The target was an AcrR-family DNA-binding transcriptional regulator from Streptomyces.

Target sequence: MAGVRQFDEQATLGRALEVFAVRGYRATTMLHLAVGTGVQRGSLYHAYGGKEQIFLRVFGDHTRAFLVGAAQALGQDDRHSALLAFFDHCIRSITAGTPSRGCLSTRTVIEASSEIPQVETVVRTFLDDLEDTVHNGLAAIDDDDLAVDLRSAARLVVTTTRGLAVMERAHHEPDRLRDIAAALVTSLTGHGRPG

Starting minibinder sequence: SLEAELKRLFDEMEELDKKIEILFGNEPDDVTLESVLDDLRPFGDDPEAKHLYDDSTDPGFTAELKKAYAEFDEKNERFIEVYKELQQ

Backbone model:
């Protein structure tokens, strides 16, 4: 046998993502990862290191892909449509799978970020990048119908995405999530003013 | 029975996992068979990775750790085979 082994990295990282999504960072062990991925423990160690390094790789790849999709969704002709498309992107991600696995980043904030410095850092960086993505997407649209300034709108939008992830775990009702998002978008784009 | 074999393999893997964690200087966690099975259900019959690194030169791999990994990996391979048979 050769001194270097190769495995299907994309399949492995996808399985690891599902393990972390189901169990959360803190409750996941190397035993869970070895069994869940089907990759030998030595190979996981050599390819990635321990649980933290595997998580950082999986989280980074997952959130990077999510941010690309978010930026694409915001590429609409007006801010109302951009925010609706953005929330649709978020809701599709949160409800993906049968049964849905929820939102890894929201679970990580709640369960792990305060005790593990590198995990805390990547979660904070993701949330900051998401806020910037929303802000920059809205700024690129020649429109001025927001009820608040662009930064405040971006912060409200990102905060609402965290709430949608929590509500999804409680209710498992995608239409409820869409109604919440639509209500925020309506509020931000100036609907309901007298006169 | 396949269920009994699955449980026995899991118990042996958990003992090896605790040994491995202690060898790394960590406190071992309790892991249940149910928690592992919950993690496997989403994957179905997905292909497994088929390569091993040669770790003979890694300063983090003692002879004792290498032995524990090899034993764990052998049991994990059988565990997955039994799990897949139970799903059929």
């Amino acid at each position: 046998m050769a001194g270097v082994r190769q495995f299907d990295e994309q399949a492995t990282l996808g399985r690891a993502l599902e393990v972390f999504a189901v169990r959360g960072y803190r409750a996941t062990t190397m035993l869970h990862l070895a069994v869940g991925t089907g990759v030998q423990r030595g190979s996981l160690y050599h390819a990635y290191g321990g649980k933290e390094q595997i998580f950082l790789r999986v989280f980074g790849d997952h959130t990077r892909a999510f941010l690309v999709g978010a930026a694409q969704a915001l590429g609409q002709d007006d801010r109302h449509s951009a925010l609706l498309a953005f929330f649709d992107h978020c809701i599709r991600s949160i409800t993906a799978g049968t049964p849905s696995r929820g939102c890894l980043s929201t679970r990580t904030v709640i369960e792990a970020s305060s005790e593990i410095p590198q995990v805390e850092t990547v979660v904070r960086t993701f949330l900051d990048d998401l806020e910037d993505t929303v802000h920059n997407g809205l700024a690129a649209i020649d429109d001025d119908d927001l009820a608040v300034d662009l930064r405040s709108a971006a912060r409200l939008v990102v905060t609402t995405t965290r709430g949608l992830a929590v509500m999804e775990r409680a209710h498992h009702e995608p239409d409820r999530l869409r109604d919440i998002a639509a209500a925020l978008v309506t509020s931000l784009t100036g609907h309901g003013r007298p006169g | 029975s396949l269920e009994a074999e699955l449980k026995r393999l899991f118990d042996e893997m958990e003992e090896l996992d605790k040994k491995i964690e202690i060898l790394f200087g960590n406190e071992p966690d309790d892991v249940t068979l149910e928690s592992v099975l919950d993690d496997l259900r989403p994957f179905g019959d997905d292909p497994e990775a088929k390569h091993l690194y040669d770790d003979s030169t890694d300063p983090g791999f003692t002879a004792e750790l290498k032995k524990a990994y090899a034993e764990f990996d052998e049991k994990n391979e059988r565990f997955i085979e039994v799990y897949k048979e139970l799903q059929q």

Every structure and every change in binding described here came from prediction, not measurement.

The first mutant carried Y69K, in the binder's third helix, and its predicted affinity was lower than that of the starting design. An aromatic ring gave way to a flexible, positively charged side chain. Neither version could be placed reliably on the target, so no contact explained the decline. The starting design remained the parent sequence, the best so far and the basis for the next mutant.

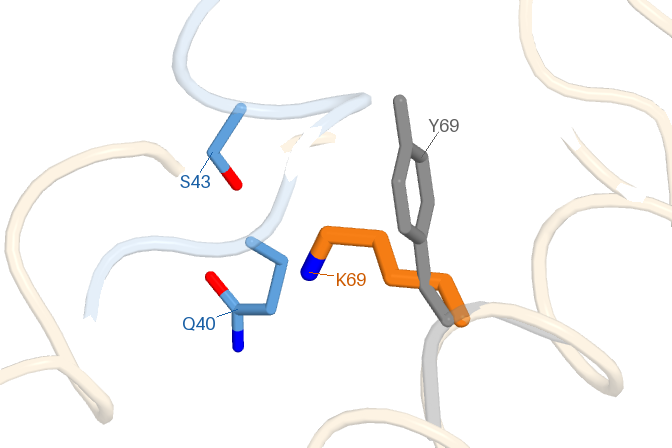
Y69K near target Q40 and S43, with the old binder laid onto the new pose, the old side chain gray, the new one orange and target residues blue. The close-ups each come from a single predicted structure, whose polar contacts are dashed; the text counts only contacts that most of the models share.

H51Y+Y53M, two replacements in a binder loop, also underperformed in silico. The binding mode was uncertain both before and after, leaving no structural basis for blaming either replacement, and both were dropped.

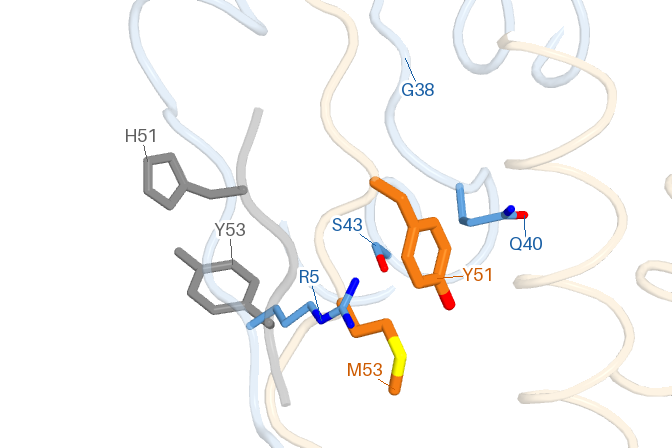
H51Y+Y53M near target R5, G38, Q40 and S43, with the old binder laid onto the new pose.

For D39V+F43V, in the second helix, the predicted effect was large and positive. The binder now took up a well-defined position, with its V39 resting against target V19 and R23 and its V43 just grazing target R15. A small hydrophobic side chain at 39 plausibly suited the target's valine and the aliphatic stem of its arginine better than aspartate had, although removing the bulky ring at 43 may also have mattered. The pair shared the credit, and this mutant became the parent sequence.

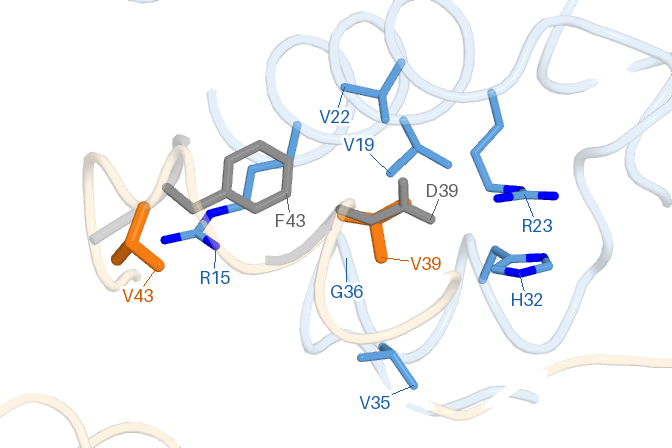
D39V+F43V with target R15, V19, V22, R23, H32, V35 and G36.

I20M+V36M had much lower predicted affinity than the new parent sequence and was discarded. In the first helix, binder I20 had leaned on target R41, whereas M20 found no lasting partner. In the second, M36 kept the valine's contacts with target L31 and V35 and added H32. The binder shifted, gaining contacts that included a salt bridge from its D38 to target R23, but its F72 left target A34 and R41, and its D73 lost a hydrogen bond to that arginine's backbone. The longer methionines may have dislodged the third helix.

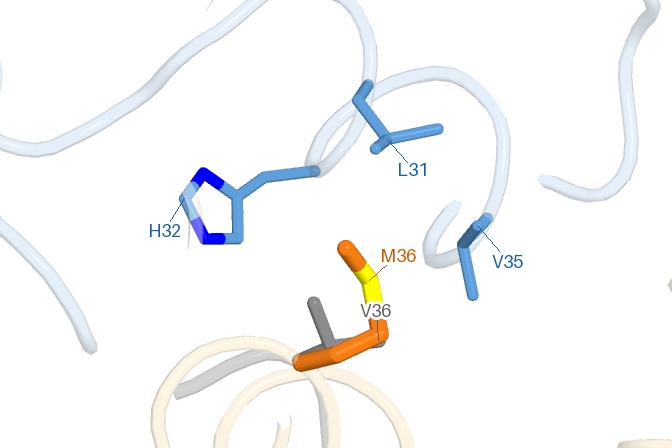
V36M with target L31, H32 and V35.

D17R+Y53M underperformed by a wide margin in silico. In the parent sequence, D17 of the first helix lay against target L31 and formed a salt bridge with target R41, while loop residue Y53 covered target G42, S43 and H46. The mutant had no dependable binding mode. Repulsion between the two arginines was a likely cause, though this pair alone could not separate it from the loss of the tyrosine.

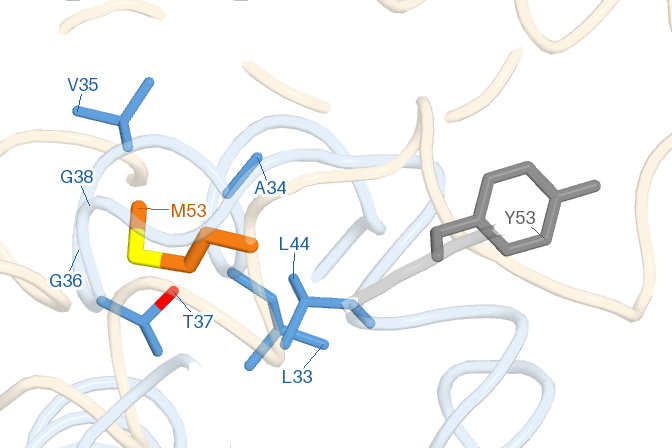
Y53M, with the mutant laid onto the earlier design's pose, near target L33 through G38 and L44.

The predicted effect of D29T+D73Y was strongly negative. Binder D29, in a loop, had touched target T29, and binder D73, in the third helix, had met target Q40 and hydrogen-bonded to the backbone of target R41. With both aspartates gone, the binder's placement became uncertain. A bulky tyrosine probably could not reproduce the short carboxylate's backbone bond, but the loop replacement may have contributed too.

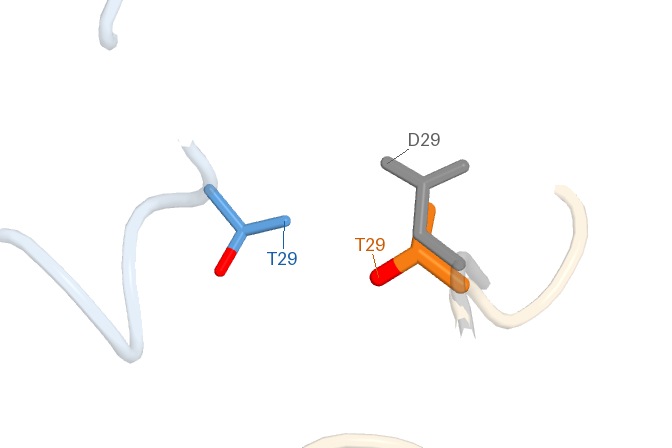
D29T beside target T29, with the mutant laid onto the earlier design's pose.

F72Y added a single hydroxyl to the third helix, and predicted affinity was far lower. The ring still sat against target L31, A34 and R41, and the binder's own R41 gained a salt bridge with target E18. Further along, however, binder N76 lost its hydrogen bond to the backbone of target A34, and both N76 and binder F79 came away from target V35. The site seemed unable to house a polar ring tip without disturbing its neighbors, and phenylalanine stayed.

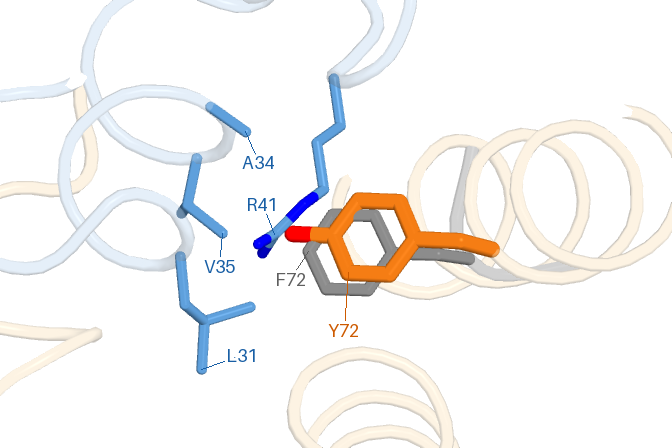
F72Y with target L31, A34, V35 and R41.

The loop replacements K50R+Y53F left predicted affinity essentially unchanged. Binder K50 had no regular partner, and R50 only brushed target G38. F53 retained the tyrosine's contacts with target G42 and H46 while giving up S43, which suggested that this hydroxyl contributed little. The parent sequence was kept.

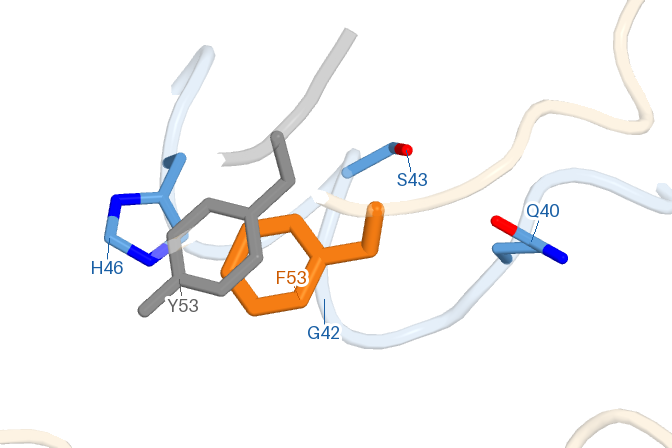
Y53F with target Q40, G42, S43 and H46.

With V39Q+K50T, the predicted effect was negative. Binder Q39 still met target V19, but traded R23 for H32, to whose backbone it formed a hydrogen bond. Binder T50 made only glancing contact with target Q6, and binder D58 gained a hydrogen bond to target H46. The new bonds may not have repaid the cost of putting a polar amide where valine had fitted, although a role for T50 could not be excluded.

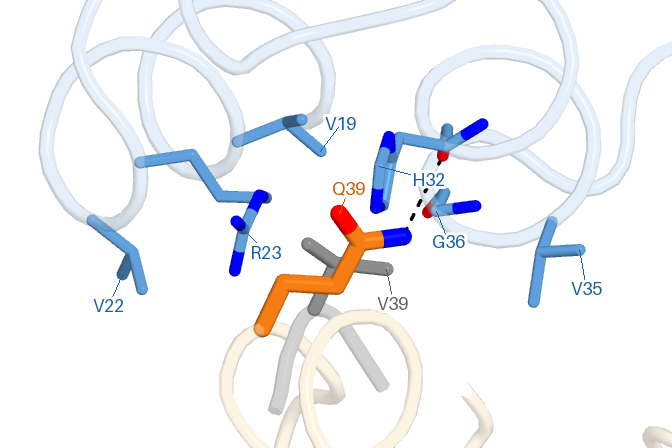
V39Q with target V19, V22, R23, H32, V35 and G36.

D17R on its own greatly underperformed the parent sequence in silico. Where the aspartate had touched target L31 and paired with target R41, the arginine left the binder without a reliable placement. This replacement was therefore damaging even without Y53M, most likely because it turned an attraction to target R41 into a repulsion.

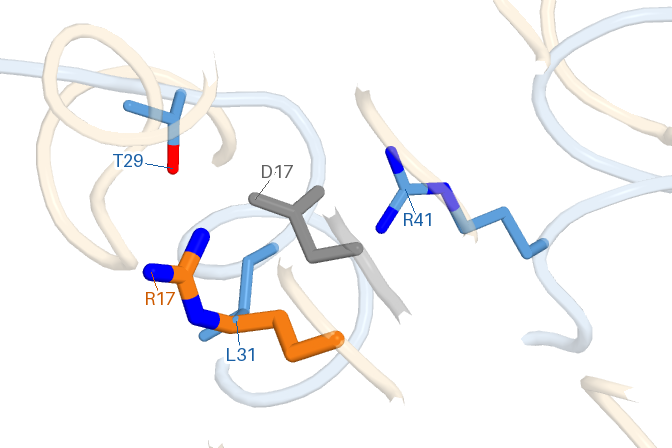
D17R near target T29, L31 and R41, with the mutant laid onto the earlier design's pose.

Y69L gave higher predicted affinity. The leucine, in the third helix, preserved the tyrosine's contacts with target R41 and G42 and also reached target Y45. That target ring gained further partners in binder I20, which packed against it, and binder E21, which hydrogen-bonded to it. Elsewhere, binder D46 met target R15. A more compact hydrophobic side chain apparently let the first and third helices close around target Y45, and Y69L joined the parent sequence.

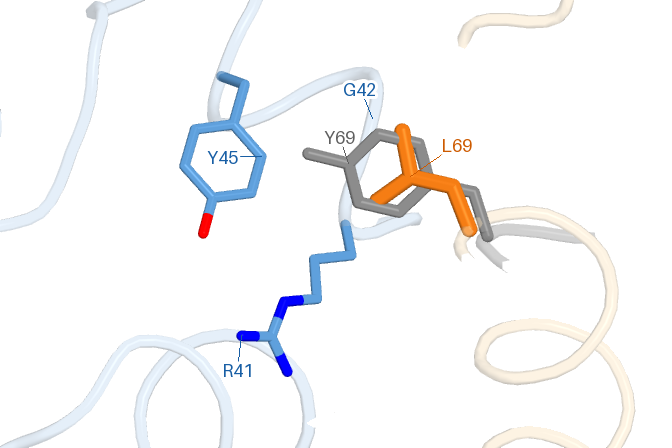
Y69L with target R41, G42 and Y45.

Predicted affinity was much lower for S35D+L69E. Binder S35, in the second helix, had hydrogen-bonded to target H32, whereas D35 formed a salt bridge with target R23. E69 made a salt bridge with target R41 and a hydrogen bond to the backbone of G42, but no longer reached Y45. Although binder loop residues K50 and H51 picked up contacts, binder D17, I20 and V39 lost their packing against target R41, Y45 and H32, respectively. Two new salt bridges seemed a poor exchange for that close fit.

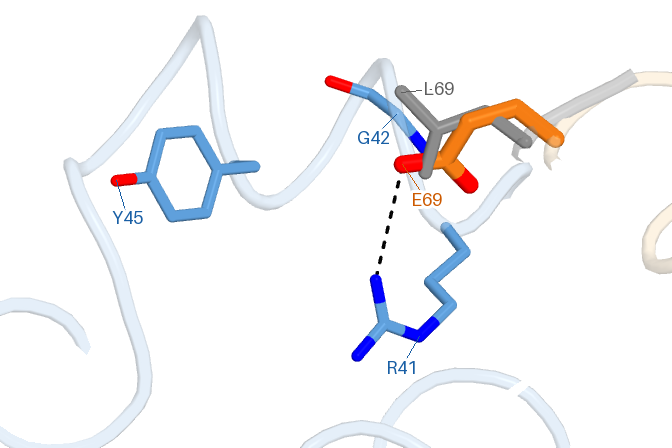
L69E with target R41, G42 and Y45.

E21L+D73G had a large negative predicted effect. Binder E21 had linked two target residues, through a salt bridge to R41 and a hydrogen bond to Y45, while binder D73 had held the same arginine's backbone. Neither leucine nor glycine could supply those side-chain bonds, and glycine may also have loosened the third helix. No trustworthy binding mode remained, and the two contributions could not be separated.

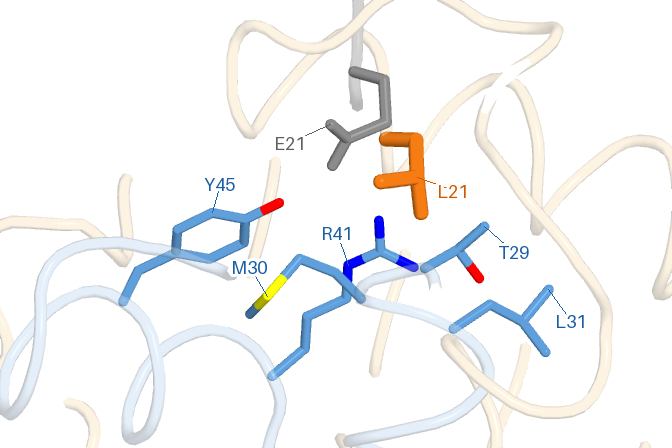
E21L near target T29, M30, L31, R41 and Y45, with the mutant laid onto the earlier design's pose.

E21K+D58N likewise underperformed severely in silico, and its position on the target was unresolved. Binder D58, in a loop, had only skimmed target H46, whereas binder E21 had engaged both target R41 and Y45. Charge reversal beside the arginine was thus the more plausible cause, echoing D17R, though E21K was not tested alone.

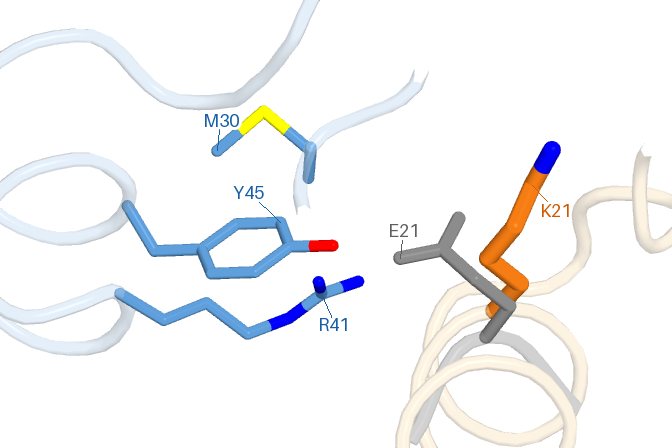
E21K with target M30, R41 and Y45.

P42A+D46E outperformed the parent sequence in silico. In the second helix, P42 had made no consistent contact, while A42 settled against target V22. In the following loop, D46 had formed a salt bridge with target R15, which E46 scarcely reached, and binder V36 also lost touch with target L31. The new hydrophobic contact, perhaps with a more regular helix once proline was gone, may have outweighed these losses. Neither replacement was isolated, and both were carried forward.

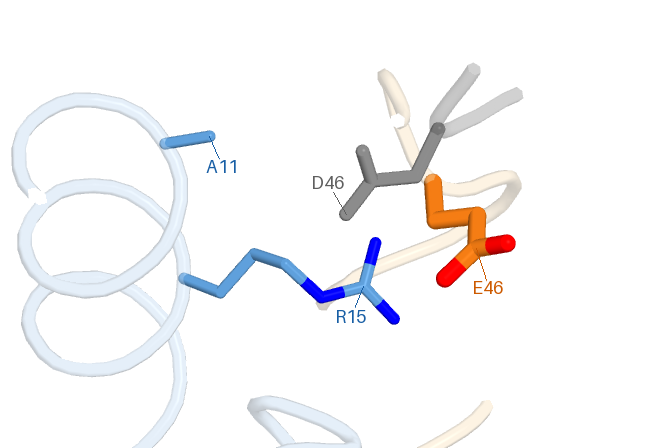
D46E with target A11 and R15.

The predicted effect of D55Q was about neutral. Neither aspartate nor glutamine at this binder loop position kept up any contact with the target, consistent with its charge mattering little. The replacement was not retained.

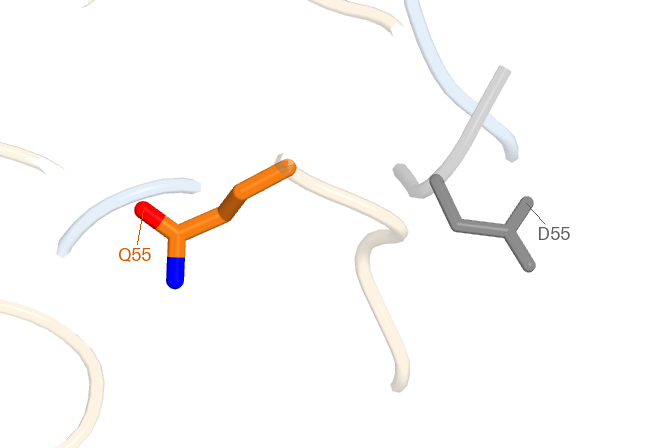
D55Q, with the old binder laid onto the new pose and no target residue near enough to draw.

D73E+N76D, in the third helix, gave far lower predicted affinity. Binder D73 and N76 had hydrogen-bonded to the backbones of target R41 and A34, respectively, while resting against target Q40 and V35. The mutant could not be placed with confidence. Glutamate kept the charge at 73 but may have been too long, and aspartate at 76 lacked the amide that could donate a hydrogen bond to a backbone carbonyl. Either or both could have been responsible.

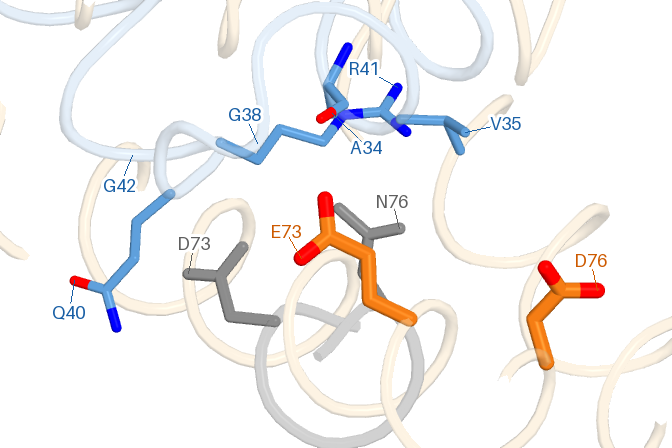
D73E+N76D near target A34, V35, G38, Q40, R41 and G42, with the mutant laid onto the earlier design's pose.

The best design in the series carried D39V+P42A+F43V+D46E+Y69L. It had far higher predicted affinity than the start, and a confidently modelled interface.

Final sequence: SLEAELKRLFDEMEELDKKIEILFGNEPDDVTLESVLDVLRAVGDEPEAKHLYDDSTDPGFTAELKKALAEFDEKNERFIEVYKELQQ

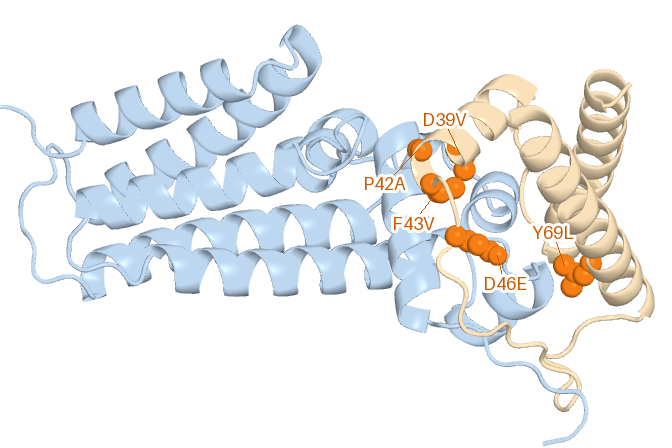
The whole final complex, with the target pale blue, the binder pale orange and side chains that differ from the start as orange spheres.

Overall, the predictions favored a binder that surrounded target R41. Acidic side chains at binder positions 17 and 21 paired with its charge, aspartate at 73 bonded to its backbone, and hydrophobic I20, L69 and F72 packed against it. Binder I20, E21, F24 and L69 also engaged target Y45, with leucine preferred over tyrosine at 69. Along the target helix bearing L31, H32, A34 and V35, the favored binder offered phenylalanine at 72, aliphatic side chains at 36 and 40, and neutral hydrogen-bonding groups at S35 and N76. Facing target R15, V19, V22 and R23, it used small hydrophobic residues at 39, 42 and 43.

The predictions disfavored a positive charge at binder position 17 and an added hydroxyl at 72, and both mutants with a charge at 69 fared worse. Less certainly, because the evidence came from paired replacements, they argued against losing the acid at 21, altering D73 or N76, putting methionines at 20 and 36, or making 39 polar. Loop positions 50, 53 and 55 tolerated conservative replacements, while extra salt bridges brought no predicted benefit when existing packing and backbone hydrogen bonds were lost along the way.